Engineer: A phenylalanine stands on one strand of our target, amid a cluster of other aromatic side chains. The protein is a SWIM-type domain-containing protein from the TACK group, possibly a single domain of it, and the binder is a 68-residue minibinder.

Target: MYYDESVLKSFKLKFKFKGKSWINRCIERLSDIIETDHPNVWFVKGRIEFGDYNPFYKVVFFSDFKCYFCTCYSMDKRYYLVRMRDICTHIGSVILWRMLRGELFEKYRSM

Starting binder: MEKPSKEEIKDAFIDILPPFIRVYRRNKPRMSDEVKKKLVDSLARFLKEVGVFDDEEEAKKVLRGVFF

Structure prediction before any mutation:
Amino acid sequence: MYYDESVLKSFKLKFKFKGKSWINRCIERLSDIIETDHPNVWFVKGRIEFGDYNPFYKVVFFSDFKCYFCTCYSMDKRYYLVRMRDICTHIGSVILWRMLRGELFEKYRSM
Amino acid sequence: MEKPSKEEIKDAFIDILPPFIRVYRRNKPRMSDEVKKKLVDSLARFLKEVGVFDDEEEAKKVLRGVFF
Repeated sequence: MYYDESVLKSFKLKFKFKGKSWINRCIERLSDIIETDHPNVWFVKGRIEFGDYNPFYKVVFFSDFKCYFCTCYSMDKRYYLVRMRDICTHIGSVILWRMLRGELFEKYRSM
Repeated sequence: MEKPSKEEIKDAFIDILPPFIRVYRRNKPRMSDEVKKKLVDSLARFLKEVGVFDDEEEAKKVLRGVFF
């Protein structure tokens, strides 16, 4: 899978409070993301080696607040309602995936 | 799972309600009524869009009862 190095660098800076293992797990999870017909919903395959209990996790993005929710009870705290330190790699991988597709990169670069 | 069905997408919005409510309860002392209204409005729109409710205003009434 091709990864734009400038996007990866931006992602690592965005999540600089996270350890290398957390970042690497987000990168590995990129192949586990399943798009849906809803633009704000993703499924993420579970990985036993990452401590996942469920075969799938669901990530929902609420665009009005730029806030992610995951069925593993972790949420993206940067954007509204949750602290950054508790964000799960399921959500982190979706954010990276969107950055790699140019969906989030342009918005953050404009700010 | 290959491509999630419309029903599985609907189930995703149902399945995120517990973490949504948990976040609300954790943050309630710091939330203005305007923020609470925006949360209710946003969630109601998504629940109607995916078919959990047929009427967005009905969804808002239910969610207002939970959050206010």

How do they meet?

Analyst: That phenylalanine is the target's F69. Binder helix 1 lies across it and nearby V60 and F62, helix 2 meets target D64 and F65, and the N-terminal loop reaches target I34, D37 and F43. Every structure and every effect on binding here is a model's prediction, not a measurement.

Engineer: What does K3R/P19V do?

Analyst: It is predicted to bind more tightly than the start and becomes the current lead. Binder R3 keeps lysine's salt bridge to target D37. In helix 1, proline meets only target Y73, while valine also reaches F69, S74 and Y80. Better nonpolar coverage may help, though the mutations aren't separated.

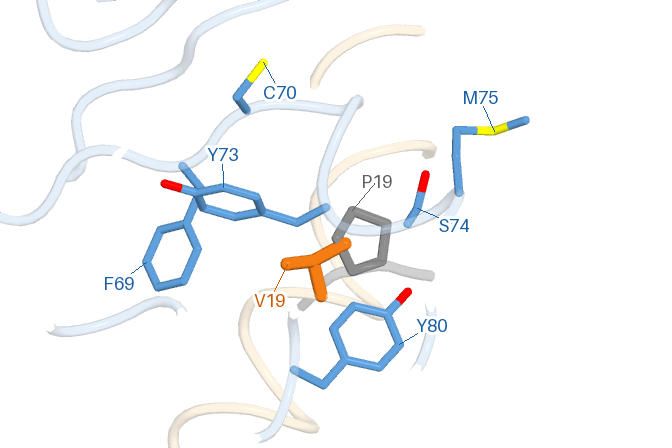
P19V beside target F69, Y73, S74 and Y80, with the old side chain gray, the new one orange and target residues blue. Each close-up shows one of several predicted models, with close polar atoms joined by dashes; the discussion ignores those that don't recur across predictions.

Engineer: And I16V/R22S/L43N?

Analyst: This mutant scores far below the current lead. Binder I16, in helix 1, rests against target V60, F62, F69, C70 and T71; valine, a carbon shorter, loses C70 and T71. Serine gives up arginine's contact with target Y80, and polar N43 in helix 2 only grazes F62, which leucine covers.

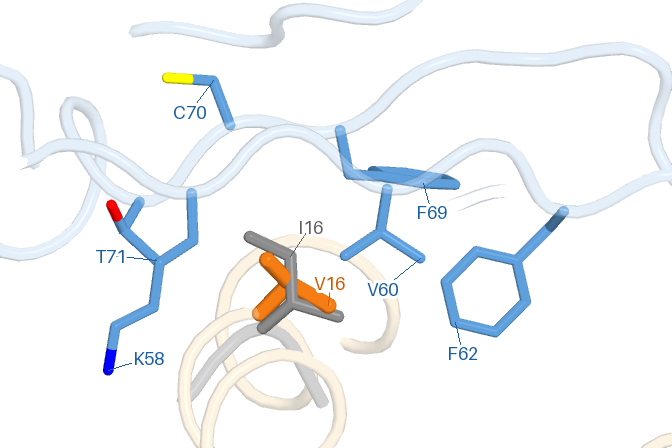
I16V with target V60, F62, F69, C70 and T71.

Engineer: How about P4A/V23F/L43N?

Analyst: It is predicted to diminish binding greatly. Proline in the binder's opening loop touches target I34, T36 and F43, but alanine retains only T36. Binder F23 keeps target F69 and swaps M84 for M111. Binder N43 trades nonpolar contact with target F62 for a hydrogen bond to D64.

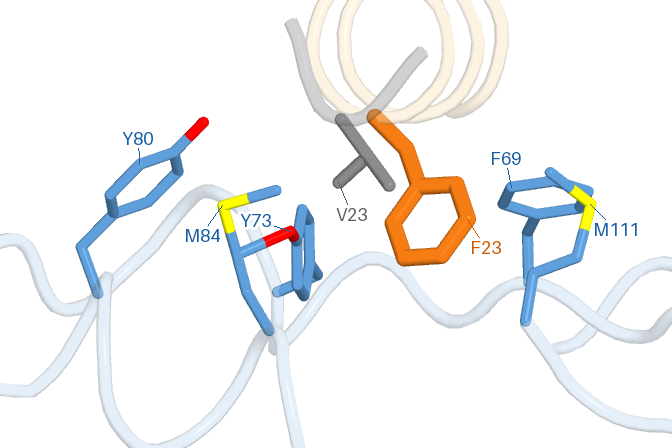
V23F with target F69, M84 and M111.

Engineer: What happens with P4A/A12G?

Analyst: It is far inferior by the score. The model can't place this mutant reliably, so its contacts are unknown. It removes the proline ring lying against target I34, T36 and F43, and the methyl against target K58. Both mutations add flexibility, which could loosen the binder's loop and first helix.

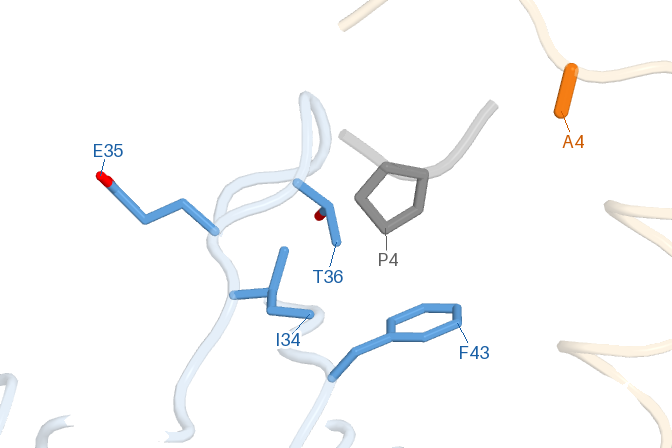
P4A laid onto the earlier design's pose, near target I34, T36 and F43.

Engineer: Where does E8Q/I9L/V35M land?

Analyst: Below the current lead in score. Binder Q8 skims target F43 as glutamate does, and position 35 has no lasting contact either way. Binder L9 keeps target T36, H38 and V41 but loses D37, while binder F13 and I16 lose target F62. Leucine's different branching may unsettle helix 1.

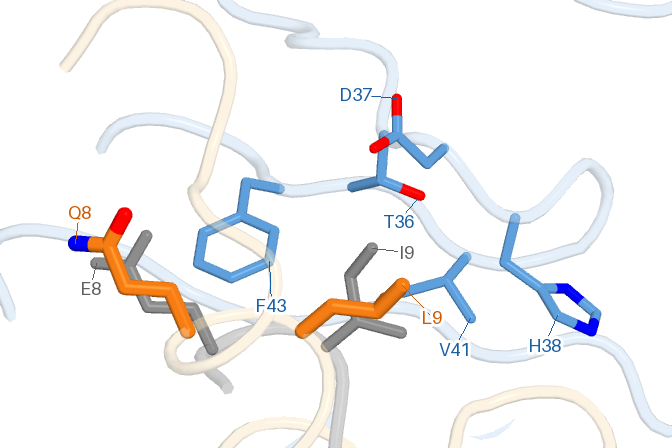
I9L and E8Q with target T36, D37, H38, V41 and F43.

Engineer: And I16V/V23F?

Analyst: The pair is predicted to bind more weakly. Binder V16 holds only target V60 and F69, and F23 keeps F69 but loses M84. Further along helix 1, R22 and R26 leave target Y80 and L81. Either mutation could be responsible.

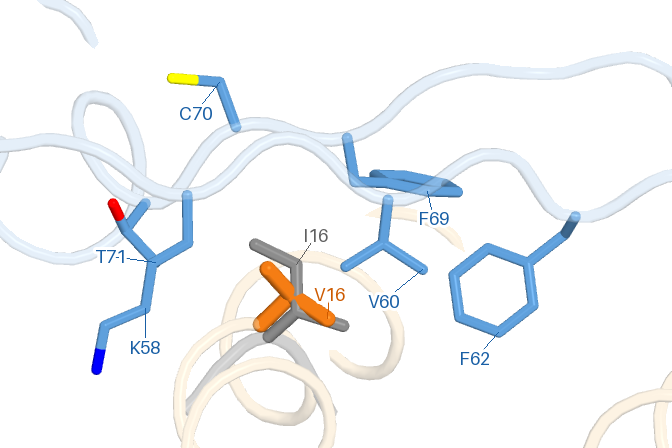
I16V with target V60, F62, F69, C70 and T71.

Engineer: What about P4A/R22S/L39M?

Analyst: It scores far below the current lead, with no dependable binding arrangement. The replaced residues touch different areas of the target: proline the I34 patch, arginine Y80, and leucine, from helix 2, F65. P4A recurs in large losses, but always with other mutations.

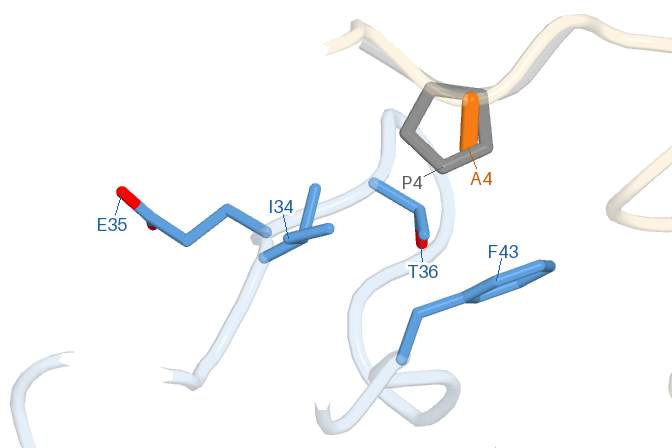
P4A with target I34, T36 and F43.

Engineer: How does I16V/K38S/E49D fare?

Analyst: It is inferior by the score. Binder K38 and E49, in helix 2, only brush target F65 and H38, and their shorter replacements make no stable contact. Binder V16 again loses target C70 and T71. Since the other contacts are marginal, I suspect the valine most.

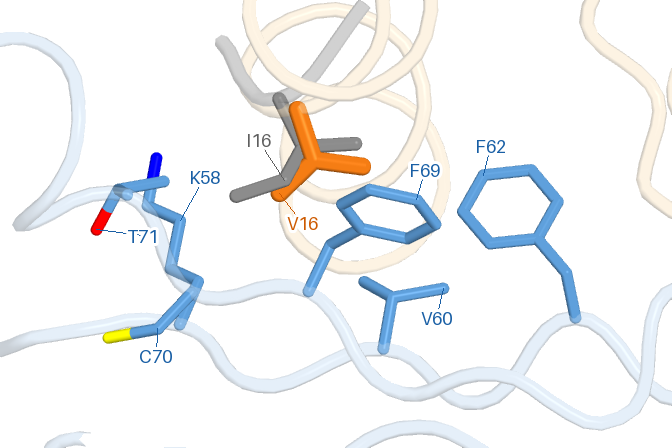
I16V with target V60, F62, F69, C70 and T71.

Engineer: And R3E/I16L/Y24F?

Analyst: This mutant is predicted to bind far more weakly, and its placement is uncertain. Glutamate puts a negative charge where arginine pairs with target D37, so repulsion is plausible. Leucine reshapes the well-connected position 16, and Y24F removes a hydroxyl from the helix 1 ring touching target F65. Their shares are unknown.

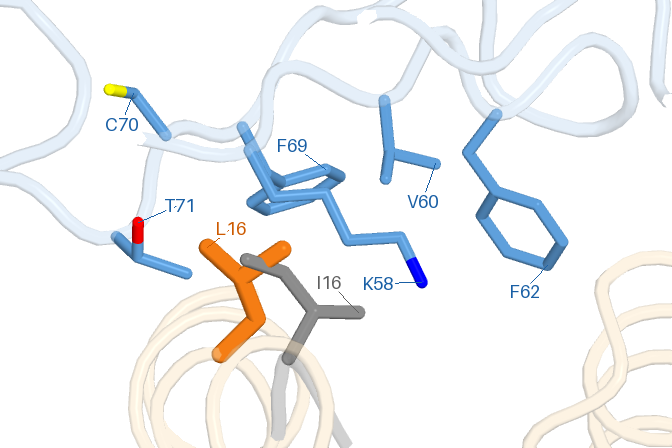
I16L with target V60, F62, F69, C70 and T71.

Engineer: What comes of E8Q/I9L/R26A?

Analyst: A score far below the current lead's. Binder Q8 still skims target F43 and L9 again misses D37, while binder F13 and I16 again lose target F62. Alanine also gives up most of arginine's contact with target L81, which might explain the steeper fall than with E8Q/I9L/V35M.

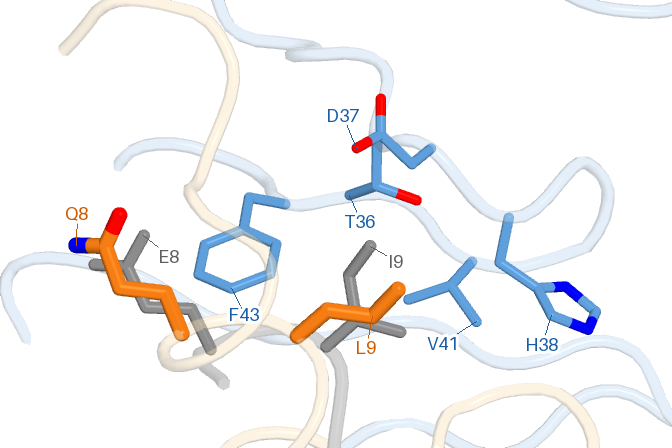
I9L and E8Q with target T36, D37, H38, V41 and F43.

Engineer: How about D15P/V19A/L39A?

Analyst: It is predicted to diminish binding sharply, and no trustworthy complex emerges. Proline removes binder D15's salt bridge to target K58 and, lacking a backbone NH, may disrupt helix 1. The alanines shrink side chains that meet the target around Y73 and at F65.

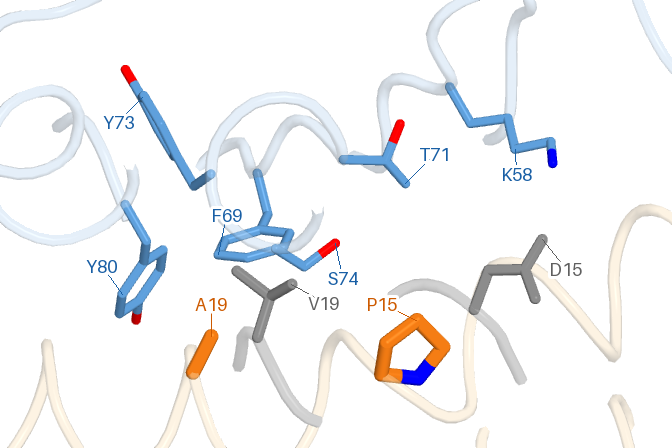
V19A and D15P with target K58, F69, Y73, S74 and Y80.

Engineer: And I9F/V23A/L39F?

Analyst: By the score it is far inferior, and the model is unsure where it sits. Binder I9 fits among target T36, D37, H38 and V41, where a ring may be too bulky. V23A trims the side chain facing target F69 and M84, and L39F enlarges the one facing F65.

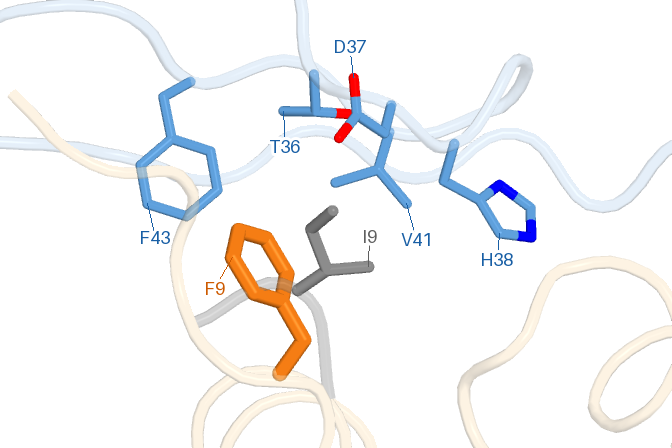
I9F laid onto the earlier design's pose, near target T36, D37, H38 and V41.

Engineer: What does E2K/R3L/P4A do?

Analyst: It is predicted to bind much more weakly, again without a reliable placement. Binder E2 hardly reaches target I34, but leucine can't replace arginine's salt bridge to target D37, and alanine lacks proline's ring. Together these may detach the binder's opening loop.

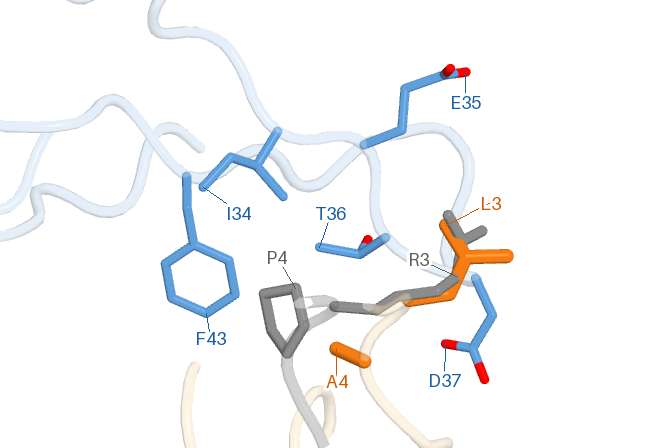
P4A and R3L with target I34, T36, D37 and F43.

Engineer: Where does I16T/Y24L/R26K land?

Analyst: It scores far below the current lead, and the binder shifts on the target. Threonine brings a hydroxyl to a largely nonpolar patch and loses target F62 and T71. Binder L24 and K26 lose target F65 and L81 respectively, while binder F20 leaves target F62.

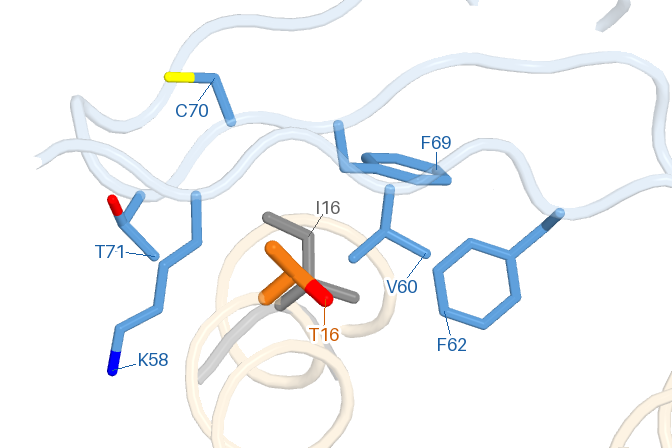
I16T with target V60, F62, F69 and T71.

Engineer: And R3H/Y24F/L39K?

Analyst: This mutant is predicted to boost binding and becomes the current lead, with K3R now superseded and P19V retained. Histidine hydrogen-bonds to target D37 in place of the salt bridge. Binder F24 moves from target F65 to C67, F69 and Y80, mostly nonpolar surroundings that may suit a ring without a hydroxyl. Binder K39 keeps target F65 and adds a hydrogen bond to D64's backbone, though binder R45 loses its salt bridge to D64. Y24F also appears in a large loss, so credit stays with the combination.

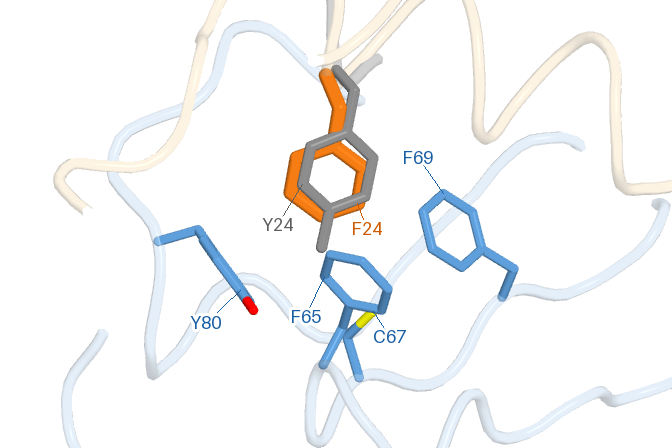
Y24F with target F65, C67, F69 and Y80.

Engineer: What about H3W/A12M/F24N?

Analyst: It is far inferior to the current lead by the score, with no credible docking. Tryptophan is much bulkier than the histidine bonding to target D37, and methionine may crowd target K58. Asparagine removes the ring lying against target C67, F69 and Y80.

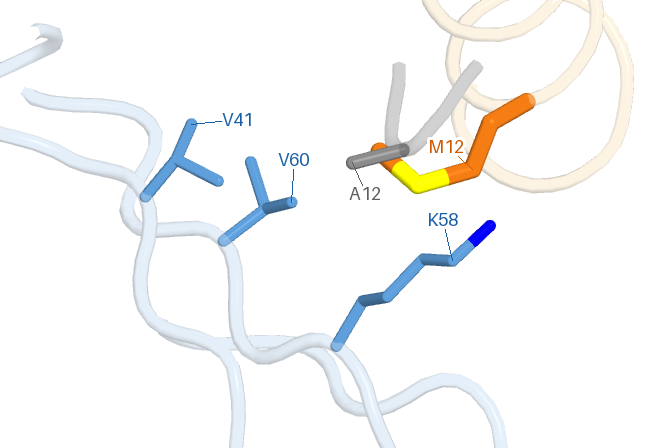
A12M laid onto the earlier design's pose, near target V41, K58 and V60.

Engineer: How does V19A/M31L fare?

Analyst: It scores about level with the current lead, which stays. Alanine keeps target F69 and Y73 but loses M84, and binder L31, in a loop, loses methionine's contact with target F65. Those contacts seem dispensable, so P19V's contribution, if any, may come from removing a helix proline.

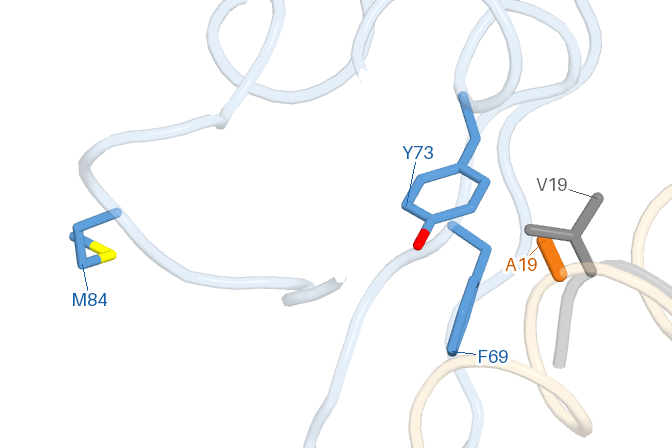
V19A with target F69, Y73 and M84.

Engineer: And E2Y/H3R/V23F?

Analyst: It scores above the current lead and replaces it, carrying all three mutations forward. Where glutamate grazes target I34, tyrosine lies against I34 and F56, plausibly a better match for those hydrophobic residues. Arginine restores the salt bridge to target D37. Binder F23 keeps target F69 and M84 but loses M75 and V82; it also appears in losing mutants, and its contacts don't explain the gain.

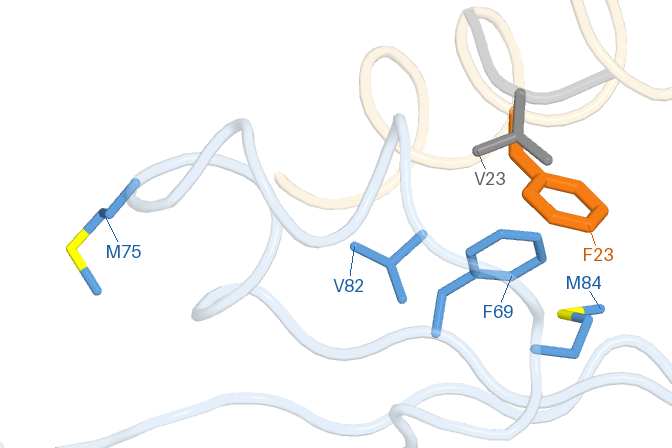
V23F with target F69, M75, V82 and M84.

Engineer: What happens with A12G/I16V/R30K?

Analyst: It is predicted to bind far more weakly. Glycine only brushes target K58, which alanine rests against, and may destabilize helix 1. Binder V16 loses target C70. Position 30, in a binder loop, has no lasting target contact with either side chain.

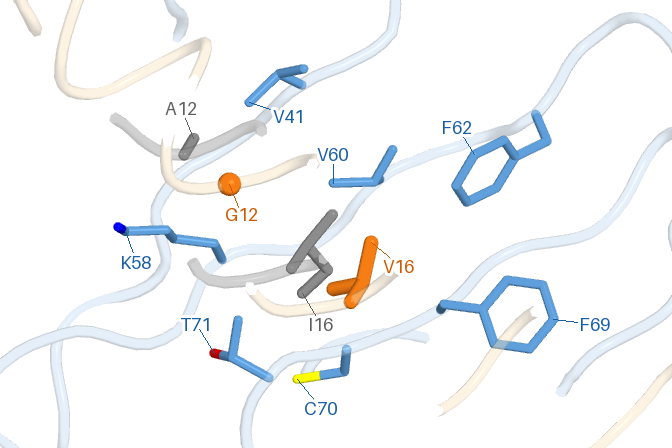
I16V and A12G with target K58, V60, F62, F69 and C70.

Engineer: Which design is best overall?

Analyst: The current lead, which is the start plus E2Y/K3R/P19V/V23F/Y24F/L39K. It scores far above the start, and its interface is predicted with confidence.

Final binder: MYRPSKEEIKDAFIDILPVFIRFFRRNKPRMSDEVKKKKVDSLARFLKEVGVFDDEEEAKKVLRGVFF

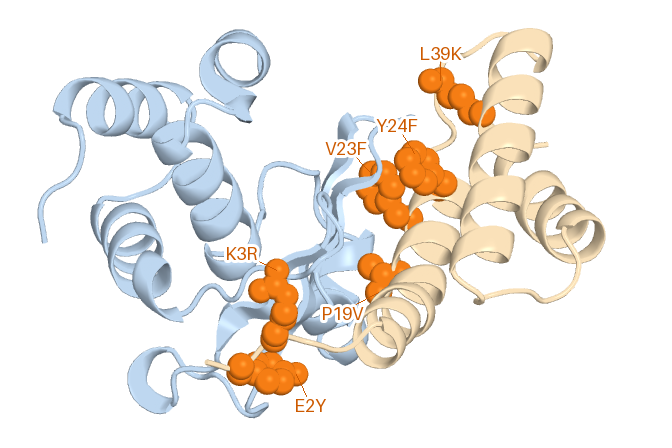
The whole final complex, with the target pale blue, the binder pale orange and side chains differing from the start as orange spheres.

Engineer: So what does this target want from a binder?

Analyst: The predictions favor a hydrophobic face on helix 1 covering target V60, F62 and F69. Binder I16 is central, and every mutant replacing it loses ground. Binder F13, F20 and F24 supply aromatic rings, while valine or alanine serves at 19, and valine or phenylalanine at 23. Nearer the helix's start, they favor I9 against target T36 and H38, with small A12 and acidic D15 at target K58.

In the binder's opening loop, they favor an aromatic at 2 beside target I34 and F56, arginine or histidine at 3 for target D37, and proline at 4. In helix 2, binder K39 suits target F65 and D64's backbone, and nonpolar L43 suits target F62.

They disfavor shrinking or reshaping binder I16 and I9, removing P4, placing glycine or bulk at 12 or proline at 15, putting an acidic or large hydrophobic residue at 3, and making 24 or 43 asparagine. Every mutant combines mutations, so each preference for a single position remains an inference.